Biochemist: The target is CutA, a divalent-cation tolerance protein from a Euryarchaeota archaeon, and the binder is a nanobody, numbered sequentially along its chain.

Target sequence: MGNILWLLKTTLPDSWREFEVTSFAQTLVESGAACVQHHKVSSTYKWEGQVQSDTEWSLQVKVSDSNKQSVISKIEEEHPYDVPQIVIHECDASADYSEWVNSQ

Starting nanobody: QVQLVESGGGLVQAGGSLRLSCAASGSTSSFYFMGWYRQAPGKQRDFLAVINLNGLTDYADSVKGRFTISRDNAKNTAYLQMNSLKVEDTAVYYCAASENFGNVFDYWGQGTQVTVSS

The two are predicted to dock like this:
Amino acid sequence: MGNILWLLKTTLPDSWREFEVTSFAQTLVESGAACVQHHKVSSTYKWEGQVQSDTEWSLQVKVSDSNKQSVISKIEEEHPYDVPQIVIHECDASADYSEWVNSQ
Amino acid sequence: QVQLVESGGGLVQAGGSLRLSCAASGSTSSFYFMGWYRQAPGKQRDFLAVINLNGLTDYADSVKGRFTISRDNAKNTAYLQMNSLKVEDTAVYYCAASENFGNVFDYWGQGTQVTVSS
């Protein structure tokens, strides 16, 4: 795999304090993620026939192919939602950055 | 069943130090979060510090650099090292704990008095 890394995206409830979000991110790094970023987002979606809009924490996780599944499993185990968002992207990246991610 | 018991409070002169302890009992698992709050007479309970199971910490700006939270996971105990104490640090100090993410602190100690004299 040339300059490939994986980008995972998940969300956490707005009601979590940011320290809880960073603690969740720490568990992902300890499970093999190279880097976890977070920020607030507005989410618009349909639920039970009604369009709703909420604020959430969005997390962006950079991880190697070899560590990807352990991090996905950790998200599934620790996530507060029954059906969490776990969106998985295979990404091209700059050579130095992908090398760093894949060395983690 | 679950109990948090603070100790180490007392009277100390300004500029001095105290170390508070919070021993947790009645739980078979470690608390993921342990933290410290304080309440001065006539004021709201203020956040001071929090530590997670893996050692990540956060502090209120008012105590950053003077207070250090730590924990001993084997003893299920949290500590608050308080240095360079000021008269305005006089308060009842409360330990708090949560077993998992997403909760308001579920468990609270009874508090220990800290009095800083000039």
């Amino acid at each position: 795999m040339g300059n490939i890394l994986w980008l995972l995206k998940t969300t956490l409830p707005d009601s979590w304090r940011e320290f809880e979000v960073t603690s969740f991110a720490q568990t992902l790094v300890e499970s093999g993620a190279a880097c976890v970023q977070h920020h607030k987002v507005s989410s618009t979606y349909k639920w039970e026939g009604q369009v709703q809009s909420d604020t959430e924490w969005s997390l962006q996780v950079k991880v190697s192919d070899s560590n990807k599944q352990s991090v996905i499993s950790k998200i599934e185990e620790e996530h507060p939602y029954d059906v969490p968002q776990i969106v998985i992207h295979e990404c091209d990246a700059s050579a130095d950055y992908s090398e760093w991610v894949n060395s983690q | 069943q679950v109990q948090l018991v603070e100790s180490g409070g007392g009277l100390v002169q300004a500029g001095g130090s105290l170390r508070l302890s919070c021993a947790a009992s009645g739980s078979t698992s470690s608390f993921y979060f342990m933290g410290w709050y304080r309440q001065a007479p006539g004021k709201q309970r203020d956040f001071l510090a929090v530590i997670n199971l893996n050692g990540l910490t956060d502090y209120a700006d008012s105590v950053k650099g003077r207070f250090t939270i730590s924990r001993d996971n084997a003893k299920n105990t949290a500590y608050l090292q308080m240095n360079s104490l000021k008269v305005e640090d006089t308060a009842v100090y409360y330990c708090a704990a949560s077993e998992n993410f997403g909760n308001v602190f579920d468990y609270w100690g009874q508090g220990t008095q800290v009095t800083v004299s000039s």

Where does it sit?

Structural biologist: Mainly on a target helix carrying Phe19, Glu20, Ser23, Phe24, Gln26 and Glu30, and on the adjoining loop with Trp16 and Arg17. Every structure and binding verdict here is computed rather than measured.

Biochemist: What happens with the binder's Asp58 to Leu, in CDR2?

Structural biologist: Computed binding goes down. Both side chains rest against target Phe19, so the greasier one gains no new partner, and the contacts don't explain the loss. The starting design remains the current lead.

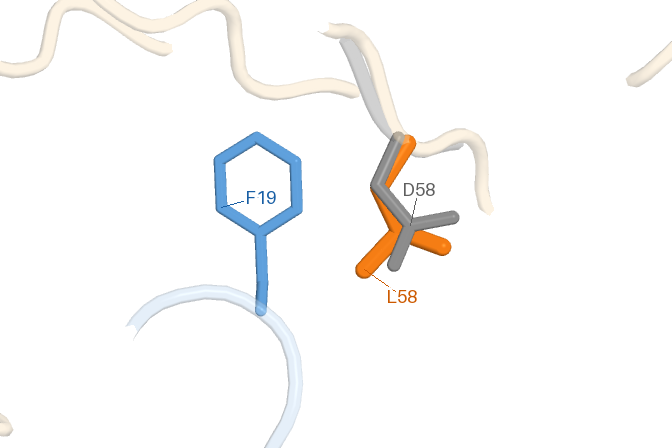
Asp58 to Leu beside target Phe19, with the old side chain gray, the new one orange and target residues blue. Only one of the repeated predictions is pictured each time, with dashes for its possible hydrogen bonds; only those that persist from model to model count as bonds in the text.

Biochemist: And Asn54 to Leu in CDR2, with Phe101 to Trp and Asn103 to Gln in CDR3?

Structural biologist: That variant scores below the current lead. Leu54 trades a hydrogen bond to target Glu30 for packing on Gln26, Thr27 and Glu30. Trp101 keeps target Trp16, Ser23 and Phe24, leaves Glu20, reaches Thr27 and hydrogen-bonds to Glu78. Position 103 only grazes Glu20 either way. No single mutation can be blamed.

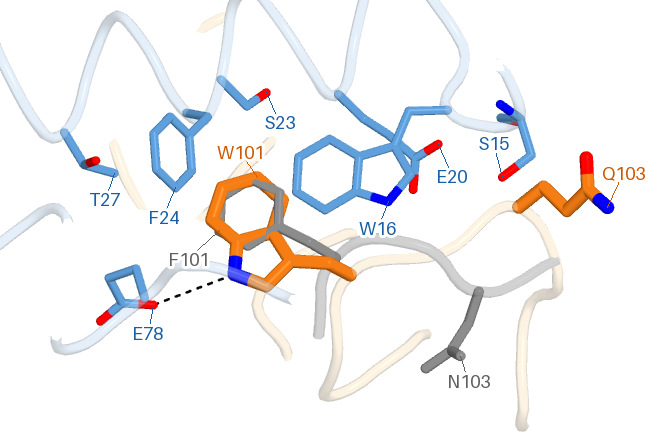
Phe101 to Trp and Asn103 to Gln, with target Trp16, Glu20, Ser23, Phe24, Thr27 and Glu78.

Biochemist: What about Val50 to Thr, in CDR2?

Structural biologist: Predicted affinity decreases. Thr still meets target Phe19, but a hydroxyl probably suits that ring less than the methyl it replaces. The binder's Asn103 gains a backbone hydrogen bond to target Glu20, while its Phe101 loses contact there.

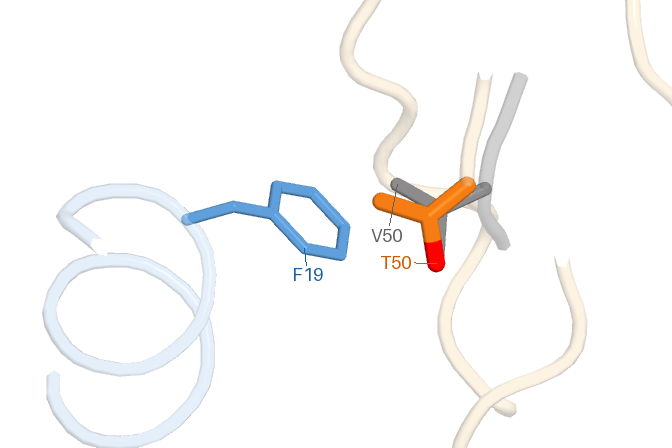
Val50 to Thr, with target Phe19.

Biochemist: Next door, Ile51 to Phe?

Structural biologist: Computed binding is about the same, so Ile stays. Either residue only brushes target Phe19. Elsewhere, binder Tyr32 and Asn54 gain hydrogen bonds to target Glu78 and Gln26, and Phe101 slips off Glu20, with no net benefit.

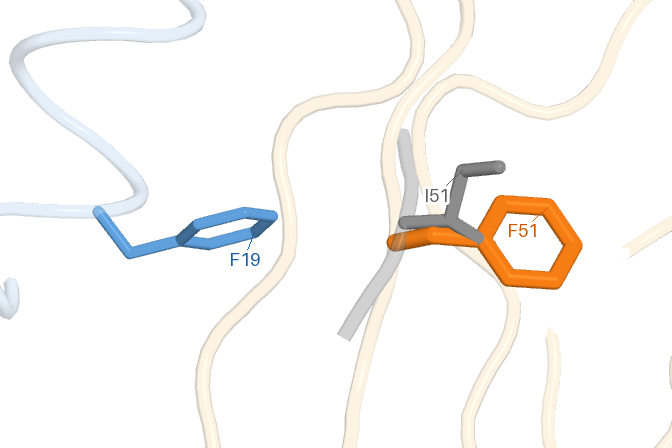
Ile51 to Phe, with target Phe19.

Biochemist: How does Gly102 to Lys fare, in CDR3?

Structural biologist: It is predicted to boost binding, and this variant becomes the current lead. Gly used its backbone to hydrogen-bond to target Glu20. Lys instead bonds to the backbone of target Glu77 and lies against Glu78, an acidic stretch that plausibly welcomes a positive charge. Binder Tyr32 also settles onto target Ser23 and Thr27, although Phe33 and Phe101 lose Glu20 and Asn52 no longer packs against Ser23. The gain may reflect that whole rearrangement.

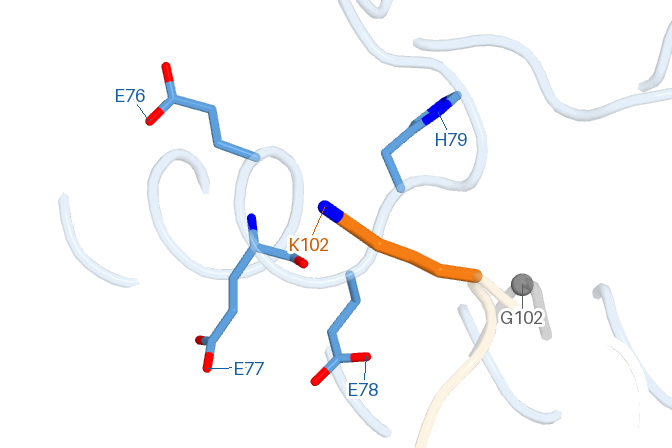
Gly102 to Lys, with target Glu76, Glu77, Glu78 and His79, the old binder laid onto the new pose.

Biochemist: Now Leu56 to Ile, Asp58 to Val and Phe101 to Tyr together?

Structural biologist: Predicted affinity decreases sharply, and no reliable pose emerges. In the current lead, Leu56 covers target Phe19 and Thr22, Asp58 forms a salt bridge with Arg17, and Phe101 nestles among Trp16, Ser23, Phe24, Thr27 and Glu78. Branching near the backbone, the lost charge or the added hydroxyl could each be responsible.

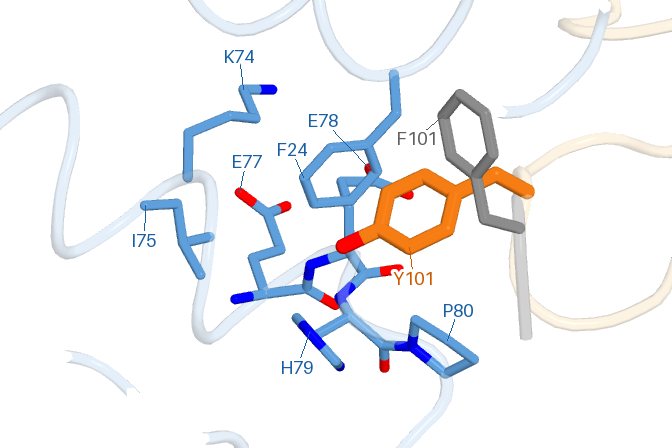
Phe101 to Tyr laid onto the earlier pose, with target residues including Phe24, Glu77, Glu78 and Pro80.

Biochemist: What does Asn103 to Met do?

Structural biologist: It scores level with the current lead and isn't kept. Asn has no stable partner, whereas Met lies against target Arg17 and Glu20 and makes a backbone hydrogen bond to Glu20. Binder Phe33 and Lys102 also gain contacts, but Tyr32 lets go of target Ser23 and Thr27, so the changes may cancel.

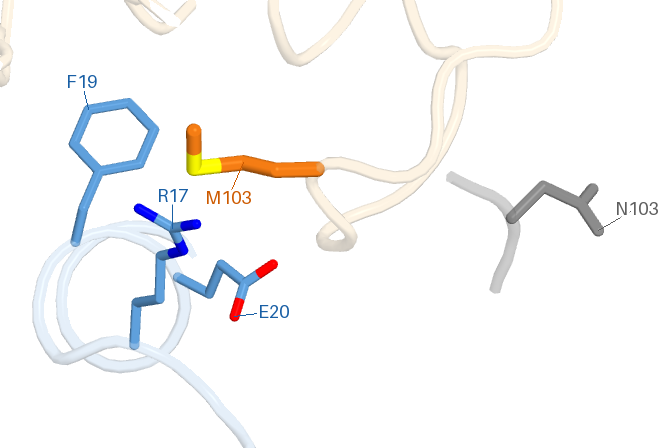
Asn103 to Met, with target Arg17, Phe19 and Glu20, the old binder laid onto the new pose.

Biochemist: And Asp58 to Leu, now with Lys102 present?

Structural biologist: Predicted affinity is essentially unchanged, and Asp stays. Leu keeps target Phe19 and replaces the Arg17 salt bridge with packing, while binder Lys102 loses target Glu77 and Glu78. Arginine's long side chain offers surface as well as charge, which may make this a fair trade in this setting.

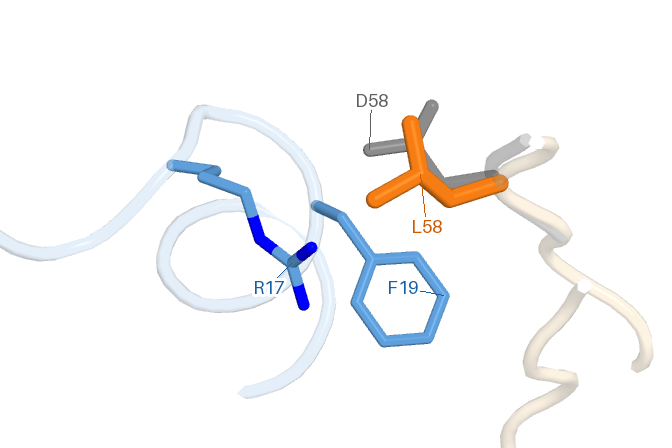
Asp58 to Leu, with target Arg17 and Phe19.

Biochemist: In CDR1, what about Phe33 to Tyr?

Structural biologist: Computed binding goes down steeply, with no dependable pose. Phe33 sits against target Phe19 and Ser23. This particular arrangement may not accommodate a hydroxyl, but there are no new contacts to confirm that.

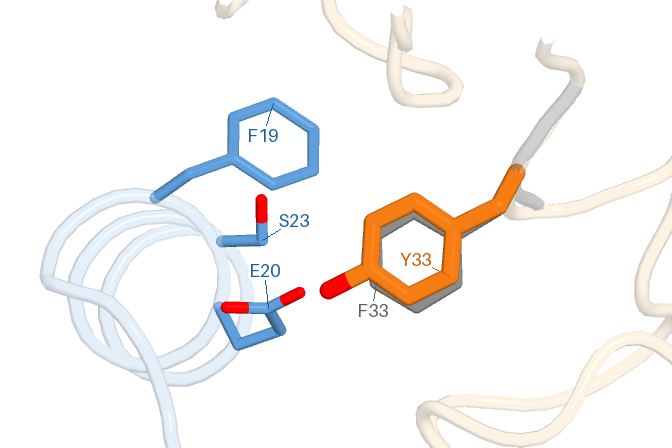
Phe33 to Tyr laid onto the earlier pose, with target Phe19, Glu20 and Ser23.

Biochemist: Take Tyr32 to His, Asn52 to Phe and Phe101 to Asn.

Structural biologist: The combination scores far below the current lead and cannot be placed with confidence. It alters Tyr32, which touches target Ser23 and Thr27, removes Asn52's hydrogen bonds to Ser23 and Gln26, and strips away the ring that meets Trp16 and Phe24. Any of these could be costly.

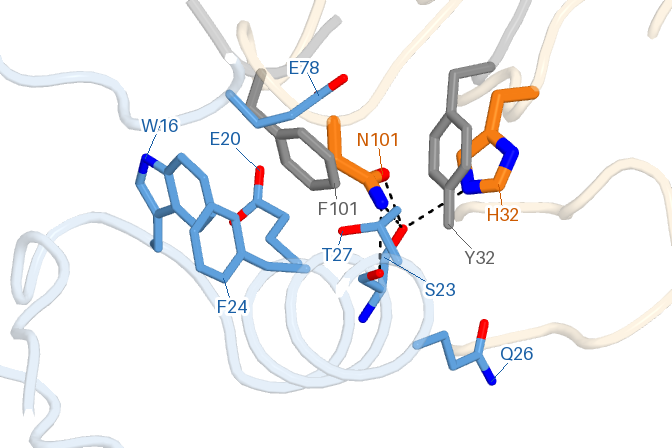
Phe101 to Asn and Tyr32 to His, with target residues including Trp16, Ser23, Phe24, Thr27 and Glu78.

Biochemist: What about Tyr32 to Lys, Asn54 to Phe and Asp58 to Leu?

Structural biologist: Predicted affinity increases, and all three carry forward into the current lead. Lys32 leaves target Ser23 and Thr27 for a salt bridge with Glu78, as binder Lys102 withdraws from that area. Phe54 exchanges hydrogen bonds to target Gln26 and Glu30 for a broad contact across Gln26, Thr27 and Glu30. Leu58 lies on Arg17 and Phe19, and binder Phe33 and Asn52 regain packing on Glu20 and Ser23. Since Leu58 alone makes no difference in the same background, the gain probably needs Lys32, Phe54 or both.

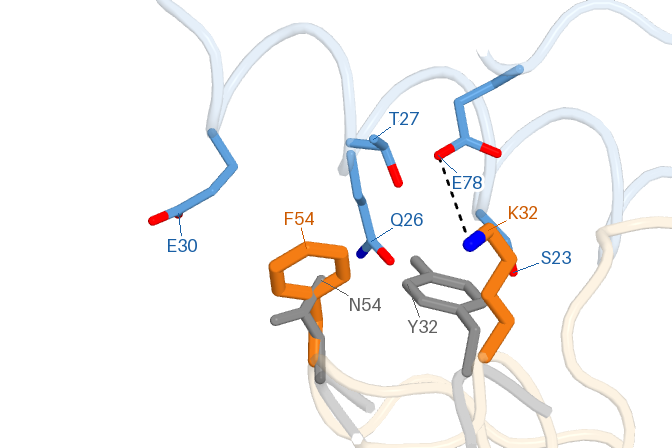
Asn54 to Phe and Tyr32 to Lys, with target Ser23, Gln26, Thr27, Glu30 and Glu78.

Biochemist: Does Thr57 to Ile, in CDR2, change anything?

Structural biologist: Computed binding holds steady, and Thr stays. Both residues merely skim target Phe19, so extra hydrophobic surface seems to have little to work with.

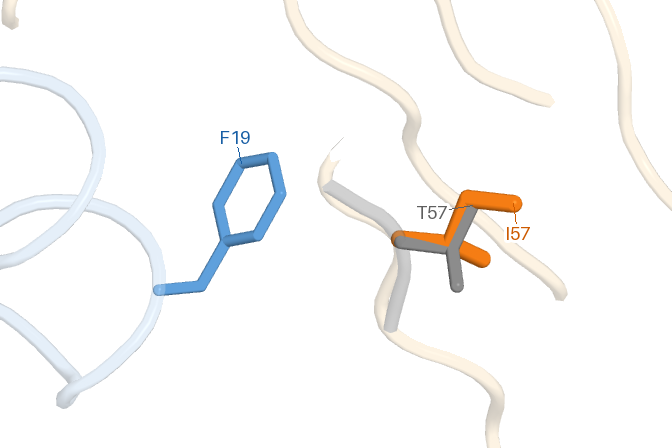
Thr57 to Ile, with target Phe19.

Biochemist: And Asn52 to Ser, Leu56 to Phe and Leu58 to Trp?

Structural biologist: They are predicted to diminish binding greatly, leaving no trustworthy pose. Ser may be too short for Asn52's hydrogen bonds to target Ser23 and Gln26, and two large rings may crowd Phe19 where the leucines fit. Their effects can't be separated.

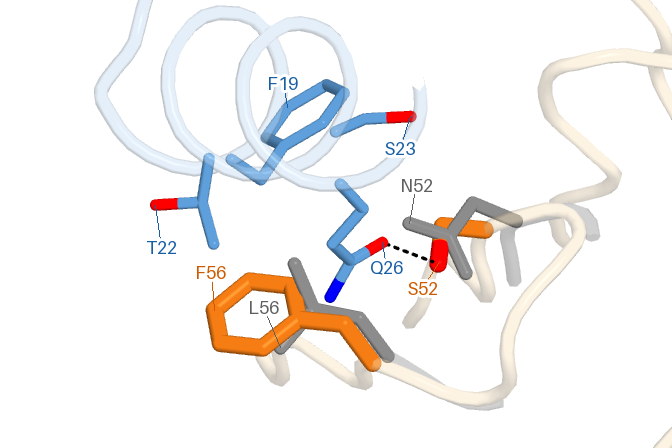
Leu56 to Phe and Asn52 to Ser, with target Phe19, Thr22, Ser23 and Gln26.

Biochemist: How does Phe33 to Tyr fare in this background?

Structural biologist: Here it scores above the current lead and takes its place. Tyr touches target Phe19, Glu20 and Ser23, just as Phe does. The additions are in CDR3, where Lys102 now lies against target Trp16 and Pro80, and Asn103 against Trp16. The same mutation is very costly before positions 32, 54 and 58 change, so its effect apparently depends on them, perhaps through how the loops settle.

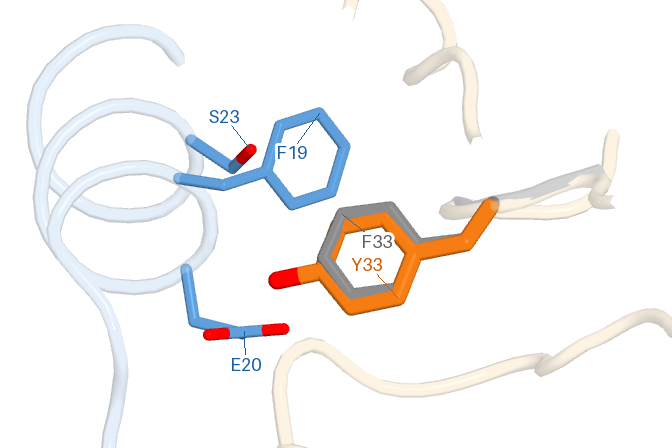
Phe33 to Tyr, with target Phe19, Glu20 and Ser23.

Biochemist: What about Phe54 to His?

Structural biologist: Computed binding goes down a long way. His keeps target Gln26 and Glu30 but misses Thr27, and binder Lys102 loses Trp16. The smaller, more polar ring probably covers this part of the helix less well, though that hardly accounts for so large a drop.

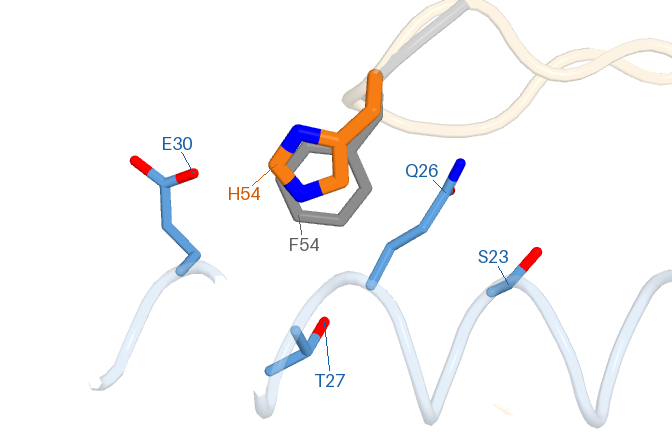
Phe54 to His, with target Ser23, Gln26, Thr27 and Glu30.

Biochemist: And Phe101 to Ser?

Structural biologist: Predicted affinity decreases markedly. The ring's contacts with target Trp16, Ser23, Phe24, Thr27 and Glu78 vanish, and Ser only grazes Asp82. The pose shifts, and binder Tyr33, Asn52 and Lys102 each lose a contact, suggesting that Phe101 anchors the interface.

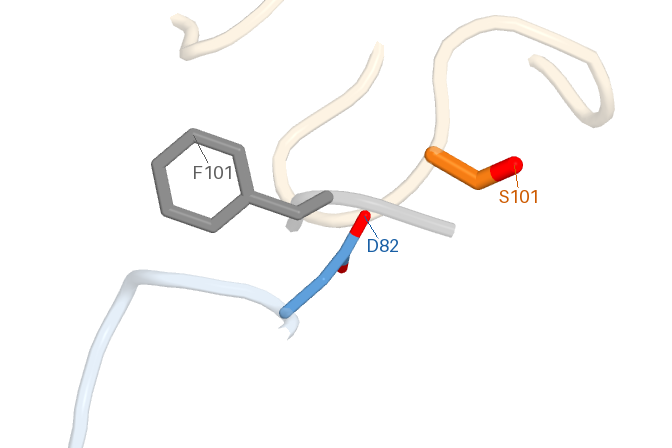
Phe101 to Ser, with target Asp82, the old binder laid onto the new pose.

Biochemist: Which design comes out best overall?

Structural biologist: The one with Tyr32 to Lys, Phe33 to Tyr, Asn54 to Phe, Asp58 to Leu and Gly102 to Lys. Its predicted binding is far above the start's, with a confidently modelled interface.

Final nanobody: QVQLVESGGGLVQAGGSLRLSCAASGSTSSFKYMGWYRQAPGKQRDFLAVINLFGLTLYADSVKGRFTISRDNAKNTAYLQMNSLKVEDTAVYYCAASENFKNVFDYWGQGTQVTVSS

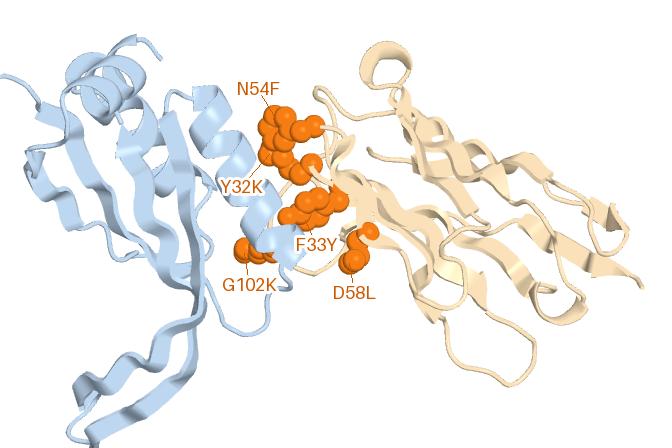
The final complex, target pale blue and binder pale orange, with side chains that differ from the start as orange spheres.

Biochemist: So what does this target want from a binder?

Structural biologist: The predictions favor Phe at binder position 101 against target Trp16 and Phe24, and Phe at 54 across Gln26, Thr27 and Glu30. Target Phe19 is surrounded by the modest hydrophobic side chains of Val50, Leu56 and Leu58, plus a ring at 33. Asn52 supplies hydrogen bonds to target Ser23 and Gln26, Lys32 pairs with Glu78, and Lys102 lies along Trp16 and Pro80. Tyr33 and Leu58 depend on context, and the changes at 51, 57 and 103 bring no predicted gain.

The predictions argue against Ser at 101, His at 54 and Thr at 50. Less certainly, since the evidence comes from combined mutations, they discourage replacing Asn52 or crowding target Phe19 with large rings at 56 and 58.